The target is a single-strand binding protein from Flavobacteriaceae.

Target sequence: MESIFISGNIGSDADVKQKSQDQFLIRFSLAATKKWIDPETGEQDSRTNWYTVFKRTKKHPQKLIDLLKKGHKVLVVGEPSYNVNTYGSGVKVEVLVNAKNIELQTFDKSDNSVSNNQNSGTDDDDLPF

Starting nanobody, numbered sequentially along the chain: QVQLVESGGGLVQAGASLRLSCAASGSISTPPGAEFGWYRQAPGKQRELVAAISISGSSTNYADSVKGRFTISRDRAKNMVYLQMNSLKPEDTAVYYCNFENPGSWDEPDSWGQGTQVTVSS

Co-folded model of the target and the binder:
């Protein structure tokens, strides 16, 4: 068993497709940035890793995809895999994650202003998006 | 491309058992998120998931209507996917389809078999 924990920011709004009456597949991109101080130069350095995340649901995941918008911070726990493509003299690697859990770290779905029909008085219906 | 061929359907009486087989061939990418599945479609109804198994074998998923009666399994060495159907009911009558899904190939359609008929008489 392999598991990966990724905390990062959503790079593009989630896509959804329906496979059957009771099968849906969600896809979004996720950027994980690590920063450190280079001990040789003293300058800040960083690395961003990109992941493609997918998740299956039995019901239409409208509430979930409304929350999976560009820029939102999430924690993804899932199973990693790698799609290796060759071209000319180069190699391109896609890192895929089959998500078991997705946790919104900026907007908690337990927020009562979102769960009230009152429209919390902001961009309300779109705040969870 | 993955090619899928189902077999093992037929006419049985209620309460009987039946085992469906799906032979997979071709180039099978095996990322952990890929799944084999059995779907079914009764006349006048939409296609519905019956059972799915991850390509790693680490997880299975069943429709509520078949839980405890049906079992999905895989033989990796033979590239076979099985659906053991026990305690069959007339409501299980449908064409059963084998499916392969690779989420890493988002823009490509899934692979589907041609289907095998299962008819359960009372």
């Amino acid at each position: 068993m392999e598991s990966i924990f990724i905390s990062g920011n959503i790079g593009s709004d989630a896509d959804v497709k329906q496979k059957s009456q009771d099968q849906f597949l969600i896809r979004f991109s996720l950027a994980a940035t690590k920063k450190w101080i280079d001990p040789e130069t003293g300058e800040q350095d960083s690395r961003t890793n990109w992941y493609t995340v997918f998740k299956r649901t039995k019901k239409h995941p409208q509430k979930l995809i409304d929350l999976l918008k560009k820029g939102h911070k999430v924690l993804v726990v899932g199973e990693p895999s790698y799609n290796v493509n060759t071209y000319g003299s180069g190699v391109k690697v896609e890192v895929l994650v089959n998500a078991k859990n997705i946790e919104l770290q900026t907007f908690d779905k337990s927020d009562n202003s979102v769960s009230n029909n009152q429209n919390s008085g902001t961009d309300d219906d779109d705040l969870p998006f | 491309q993955v090619q899928l061929v189902e077999s093992g359907g037929g006419l049985v009486q209620a309460g009987a058992s039946l085992r469906l087989s799906c032979a997979a061939s071709g180039s099978i990418s095996t990322p952990p998120g890929a799944e084999f599945g059995w779907y079914r479609q009764a006349p006048g109804k939409q296609r519905e998931l019956v059972a799915a198994i991850s390509i790693s074998g680490s997880s299975t998923n069943y429709a509520d209507s078949v839980k405890g009666r049906f079992t999905i399994s895989r033989d990796r060495a033979k590239n076979m996917v099985y659906l053991q159907m026990n305690s069959l009911k007339p409501e299980d009558t449908a064409v059963y389809y084998c499916n392969f899904e690779n989420p890493g190939s988002w823009d490509e359609p899934d692979s589907w078999g041609q289907g095998t008929q299962v008819t359960v008489s009372s």

All structures here are computer models, and all effects on binding are predicted from them rather than measured.

## Candidate 1: positions 35 and 103

The first candidate mutates the binder's glutamate 35 to lysine and proline 103 to glutamate. Glu35, in CDR1, forms a salt bridge with target Arg56, while Pro103, in CDR3, rests against target Leu25 and Phe54.

The modelled interface deteriorates, so the starting design remains the incumbent, the best so far. No reliable binding geometry emerges. Placing a charge against hydrophobic residues may be costly, but either mutation could be responsible.

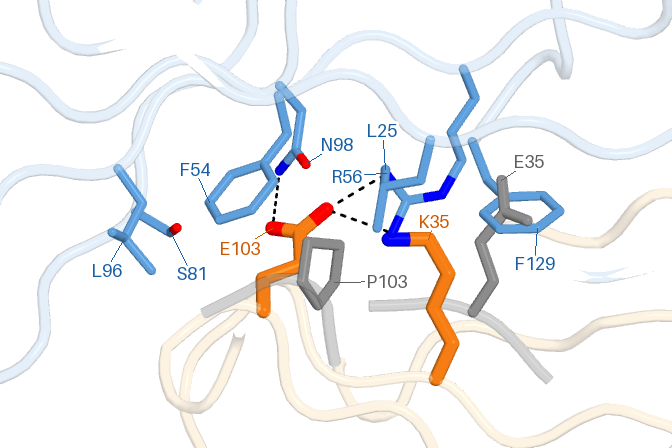
Glutamate 35 to lysine and proline 103 to glutamate, with old side chains gray, new ones orange, and target residues, including Leu25, Phe54 and Arg56, blue. These views use one predicted model apiece and draw its polar contacts as dashes; a bond that most other predictions lack is treated as absent in the text.

## Candidate 2: positions 32 and 103

Proline 32, which touches target Ser81 from CDR1, changes to threonine, and proline 103, on target Leu25 and Phe54, to serine.

The pair is expected to hurt and is dropped. The binder's placement is too uncertain to assign contacts, although losing both prolines could loosen the loops.

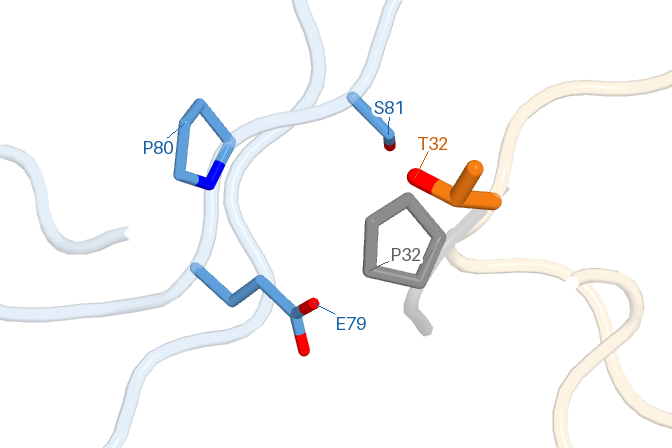
Proline 32 to threonine, beside target Glu79, Pro80 and Ser81.

## Candidate 3: positions 33 and 35

Both mutations lie in CDR1: glycine 33 to leucine and glutamate 35 to arginine. The original residues engage target Arg56, through a backbone hydrogen bond and a salt bridge respectively.

The modelled interface improves greatly, and this candidate becomes the incumbent. Leu33 nestles against target Phe54 and Leu96. Arg35 hydrogen-bonds to target Gln23 and lies against Arg56 and Phe129, which binder Ser59 and Asn61 now also reach in the case of the phenylalanine. The added packing plausibly outweighs repulsion between the arginines, though neither mutation can be credited alone.

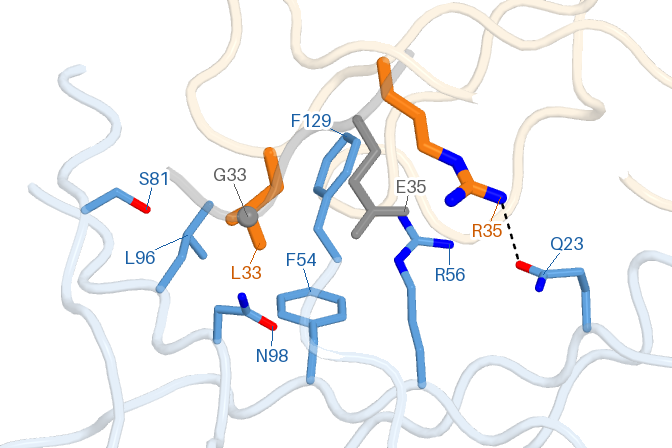
Glycine 33 to leucine and glutamate 35 to arginine, among target Gln23, Phe54, Arg56, Leu96 and Phe129.

## Candidate 4: positions 60 and 104

This candidate takes threonine 60 to arginine in CDR2 and glycine 104 to arginine in CDR3. Thr60 only grazes target Phe129, as Gly104 does target Phe54.

Predicted binding suffers, and the incumbent stays. Arg104 reaches target Asn83 and forms a salt bridge with Glu94, but Arg60 finds no stable partner and binder Asn61 loses target Phe129. The new ion pair may be too exposed to offset that loss.

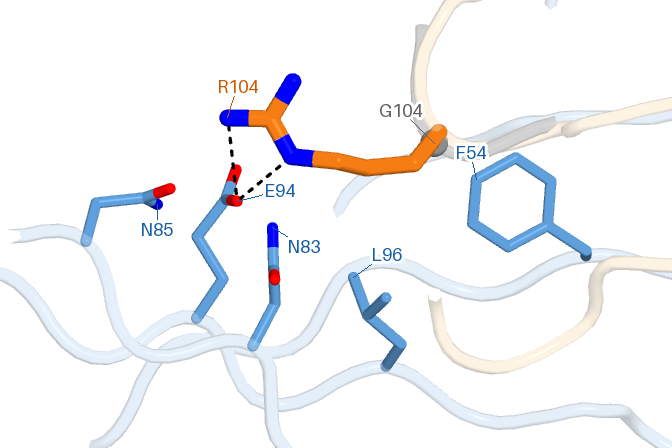
Glycine 104 to arginine, near target Phe54, Asn83 and Glu94.

## Candidate 5: positions 31 and 35

In CDR1, proline 31 changes to aspartate and arginine 35 to glutamine. Pro31 has no regular partner, whereas Arg35 meets target Gln23, Arg56 and Phe129.

These mutations are expected to hurt, and neither is kept. Asp31 gains a hydrogen bond to target Ser81. Gln35 touches target Arg56 without charge repulsion but gives up Gln23 and Phe129, suggesting that arginine's reach is worth its electrostatic cost.

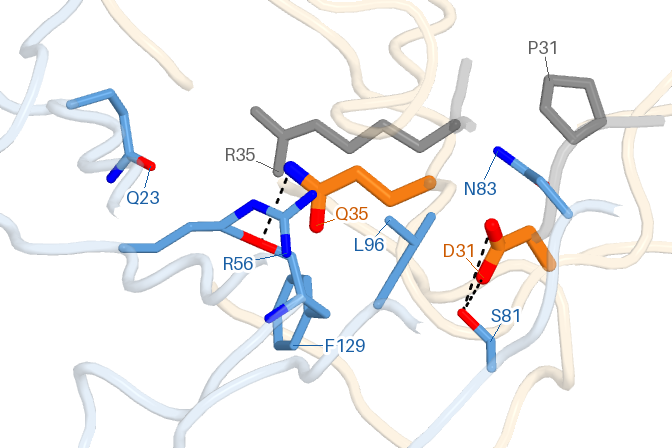
Proline 31 to aspartate and arginine 35 to glutamine, with target Gln23, Arg56, Ser81 and Phe129.

## Candidate 6: positions 32 and 101

Next come proline 32 to leucine and glutamate 101 to valine. Pro32 leans on target Ser81, and Glu101, in CDR3, forms salt bridges with target Lys19 and Arg56.

The modelled interface deteriorates, leaving the incumbent in place. The binder shifts: Leu32 only brushes target Ser81, Val101 lies against target Arg56 and Phe129, and Leu33 leaves target Phe54. Valine cannot balance the two positive charges, which is a likely part of the cost.

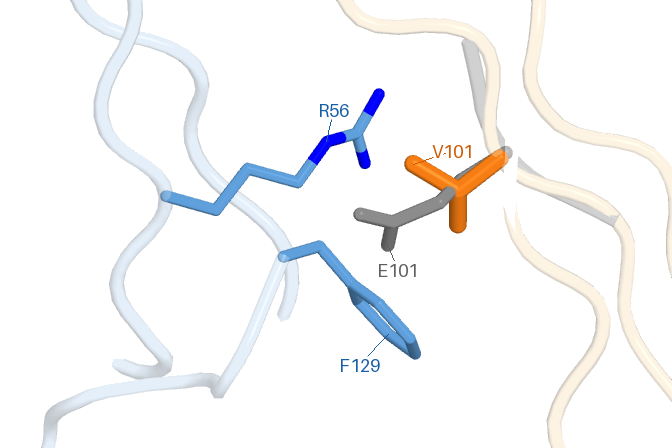
Glutamate 101 to valine near target Arg56 and Phe129, with the old binder superimposed on the new pose.

## Candidate 7: positions 101 and 106

Within CDR3, glutamate 101 changes to aspartate and tryptophan 106 to tyrosine. Glu101 pairs with target Lys19 and Arg56, while Trp106 spreads across target Asp15, Lys17, Leu25, Arg27 and Phe54.

Although conservative, the pair is expected to hurt and is set aside. Asp101 keeps both salt bridges but loses the packing against target Lys19. Tyr106 retains those five neighbours and adds a hydrogen bond to the backbone of target Lys17. The smaller side chains may fill the site less well.

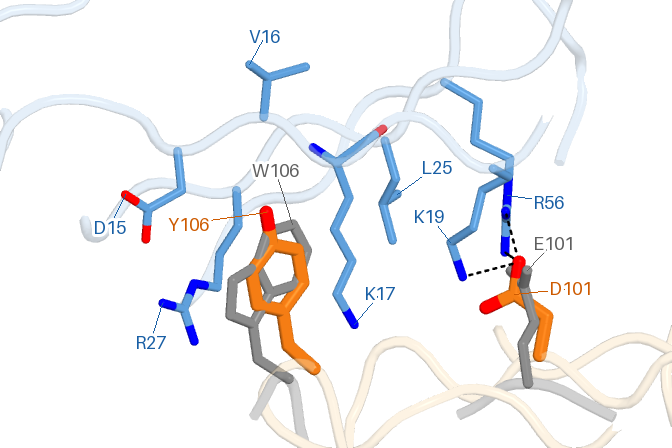
Glutamate 101 to aspartate and tryptophan 106 to tyrosine, with target Lys17, Lys19, Leu25, Arg27 and Arg56.

## Candidate 8: positions 101 and 103

Glutamate 101 to aspartate now accompanies proline 103 to alanine. Glu101 bridges target Lys19 and Arg56, and Pro103 covers target Leu25 and Phe54.

The incumbent holds, as the modelled interface worsens. Asp101 again keeps the salt bridges without the packing, Ala103 misses target Phe54, and binder Arg47 loses a backbone hydrogen bond with target Gln21. Reduced nonpolar contact is a plausible cause.

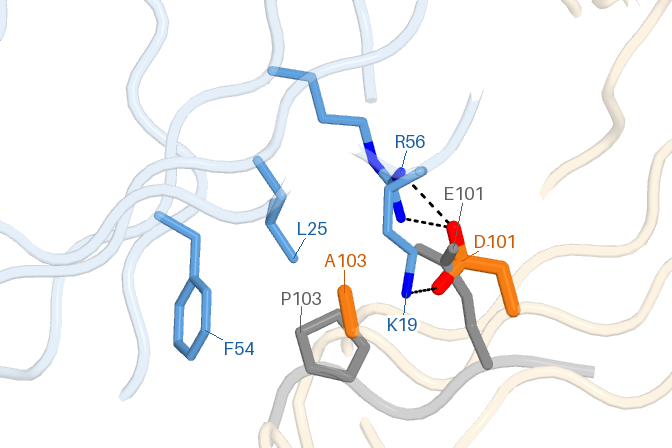
Glutamate 101 to aspartate and proline 103 to alanine, beside target Lys19, Leu25, Phe54 and Arg56.

## Candidate 9: positions 104 and 105

Two CDR3 neighbours change, glycine 104 to leucine and serine 105 to lysine. Gly104 skims target Phe54, and Ser105 makes no lasting contact.

The mutations are expected to help, and both pass into a new incumbent. Leu104 fits against target Phe54, Asn83 and Leu96, while Lys105 remains unpartnered. Leucine probably extends the hydrophobic cluster around binder Leu33, although a contribution from lysine cannot be excluded.

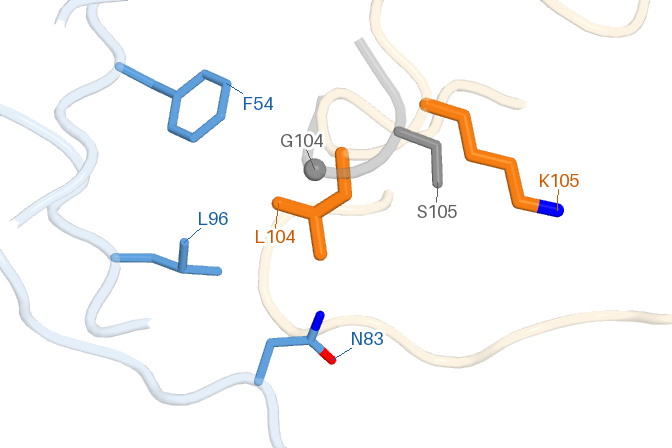
Glycine 104 to leucine and serine 105 to lysine, near target Phe54, Asn83 and Leu96.

## Candidate 10: positions 35 and 103

Here the mutations are arginine 35 to lysine and proline 103 to glutamate. Arg35 hydrogen-bonds to target Gln23 and lies along Arg56, while Pro103 sits on target Leu25 and Phe54.

The modelled interface deteriorates sharply, and both are rejected. Lys35 loses the hydrogen bond but stays near the positive charge of target Arg56. Glu103 gains a salt bridge to that arginine while still facing the hydrophobic pair, and binder Leu104 loses target Phe54. Stripping water from the carboxylate may cost more than the bridge returns.

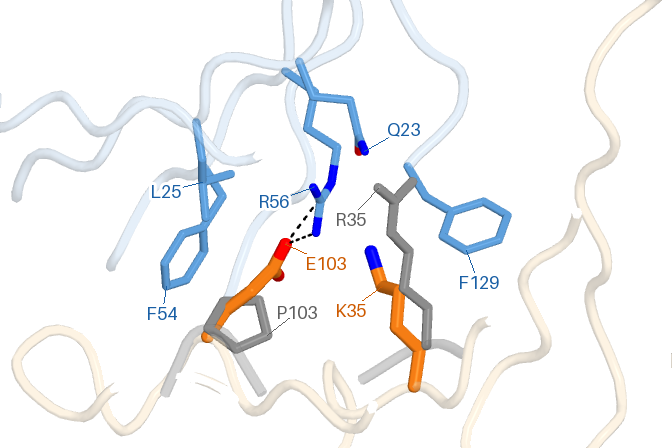
Arginine 35 to lysine and proline 103 to glutamate, with target Gln23, Leu25, Phe54 and Arg56.

## Candidate 11: positions 101 and 110

This candidate changes glutamate 101 to arginine and aspartate 110 to serine. Both CDR3 acids pair with target Lys19, and Glu101 also pairs with target Arg56.

The combination is expected to hurt badly, so the incumbent stands. The model offers no dependable placement, but removing both acids and introducing a positive charge at a basic site probably turns attraction into repulsion.

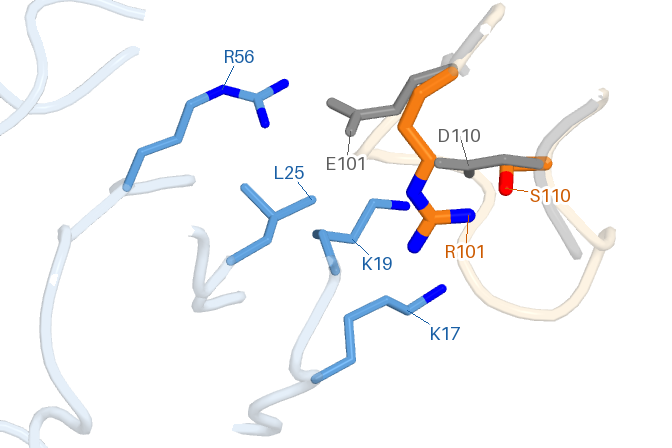
Glutamate 101 to arginine and aspartate 110 to serine, superimposed on the earlier design's pose near target Lys19 and Arg56.

## Candidate 12: positions 30 and 58

Threonine 30 changes to asparagine in CDR1, and serine 58 to arginine in CDR2. Neither original residue consistently touches the target.

Predicted binding is essentially unchanged, and the incumbent is retained. Asn30 stays free, while Arg58 forms a salt bridge with target Glu79. Competition from water may leave such a peripheral pair with little value.

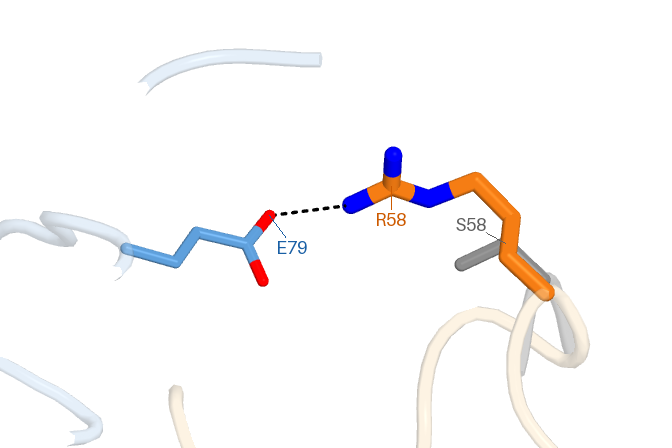
Serine 58 to arginine, beside target Glu79.

## Candidate 13: positions 32 and 52

The mutations are proline 32 to alanine and, in CDR2, alanine 52 to valine. In this incumbent Pro32 rests on target Leu96, and Ala52 has no stable partner.

The modelled interface deteriorates, and the candidate is discarded. Val52 reaches target Phe129, but Ala32 leaves target Leu96 and only grazes Ser81. As with threonine and leucine here, proline's shape or rigidity may be missed, though each replacement comes with a second mutation.

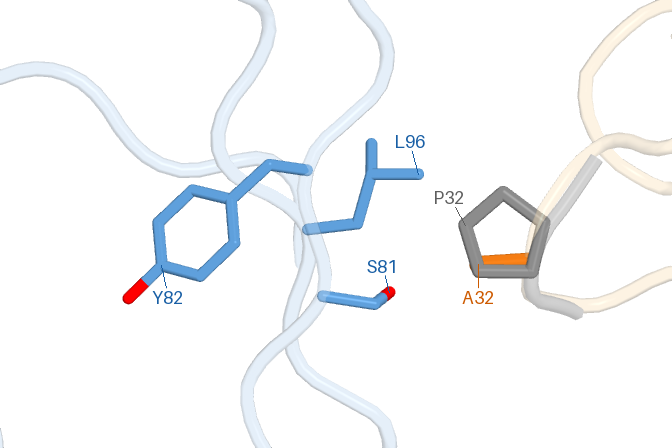
Proline 32 to alanine, near target Ser81, Tyr82 and Leu96.

## Candidate 14: positions 33 and 104

Leucine 33 changes to isoleucine and leucine 104 to phenylalanine. Both leucines touch target Phe54 and Leu96, with the first also reaching Asn98 and the second Asn83.

The exchange is expected to hurt, so the leucines stay. Neither replacement touches target Phe54: Ile33 picks up target Ser81, and Phe104 spreads toward target Ser81, Tyr82 and Glu94. Binder Pro32, Pro103 and Trp106 also lose contacts, suggesting that the new shapes disrupt the surrounding fit.

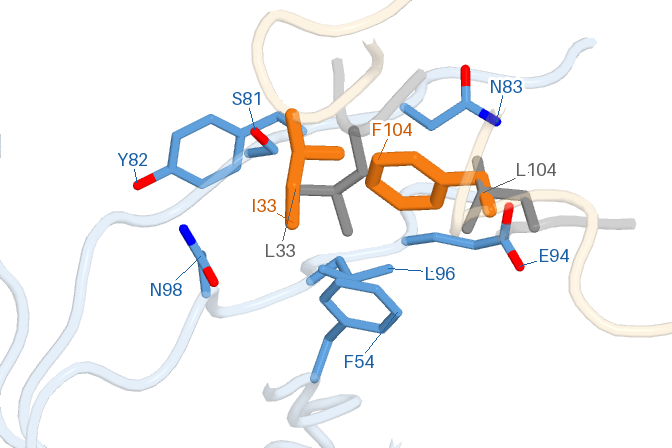
Leucine 33 to isoleucine and leucine 104 to phenylalanine, among target Phe54, Ser81, Asn83 and Leu96.

## Candidate 15: positions 104 and 107

In CDR3, leucine 104 changes to tyrosine and aspartate 107 to glutamate. Leu104 contacts target Phe54, Asn83 and Leu96, while Asp107 just brushes target Lys17.

The modelled interface worsens, and neither mutation is adopted. Glu107 has no steady partner. Tyr104 hydrogen-bonds to target Asn83, Asn85 and Glu94 but, like phenylalanine, misses Phe54. These polar contacts seem a poor substitute for leucine's fit.

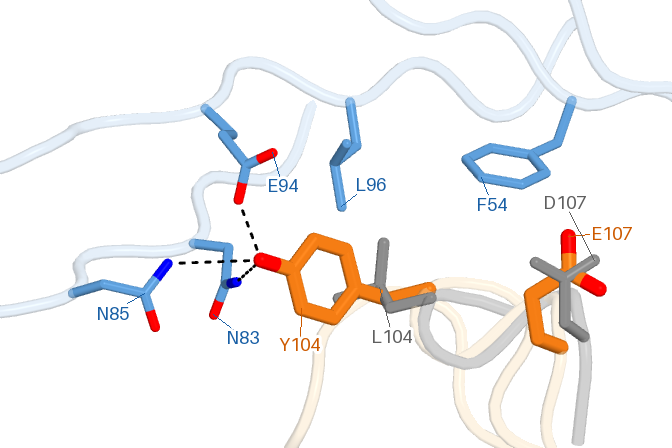
Leucine 104 to tyrosine and aspartate 107 to glutamate, with target Phe54, Asn83, Asn85 and Glu94.

## What the target favors

The best design is candidate 9, which combines glycine 33 to leucine, glutamate 35 to arginine, glycine 104 to leucine and serine 105 to lysine. It is predicted to bind far better than the start, with moderate confidence in the modelled interface.

Final sequence: QVQLVESGGGLVQAGASLRLSCAASGSISTPPLARFGWYRQAPGKQRELVAAISISGSSTNYADSVKGRFTISRDRAKNMVYLQMNSLKPEDTAVYYCNFENPLKWDEPDSWGQGTQVTVSS

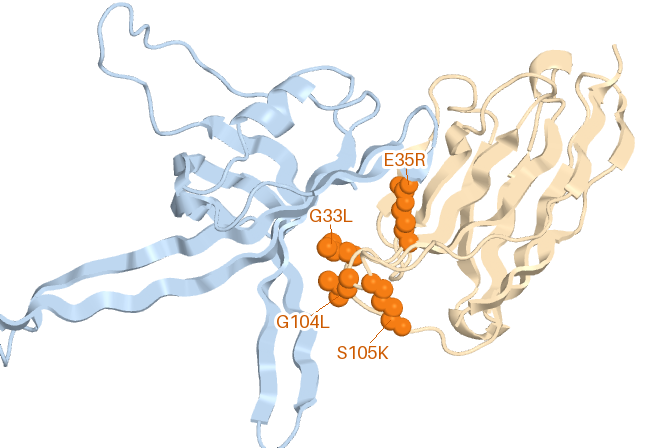
The final complex, with the target pale blue, the binder pale orange and the mutated side chains as orange spheres.

The predictions favor close nonpolar packing over target Leu25, Phe54 and Leu96, supplied by binder leucines at 33 and 104, prolines at 32 and 103, and a broad tryptophan at 106. They also favor acids facing the target's basic residues: Glu101 between target Lys19 and Arg56, and Asp110 beside that lysine. At binder position 35, an arginine that reaches target Gln23 appears preferable despite the nearby positive charge.

Because the mutations come in pairs, these individual preferences remain inferences. They argue against polar or smaller residues at binder position 103, aromatic rings at 104, and shortening or removing the acid at 101. Extra salt bridges and hydrogen bonds are not expected to help when they come at the expense of the central packing.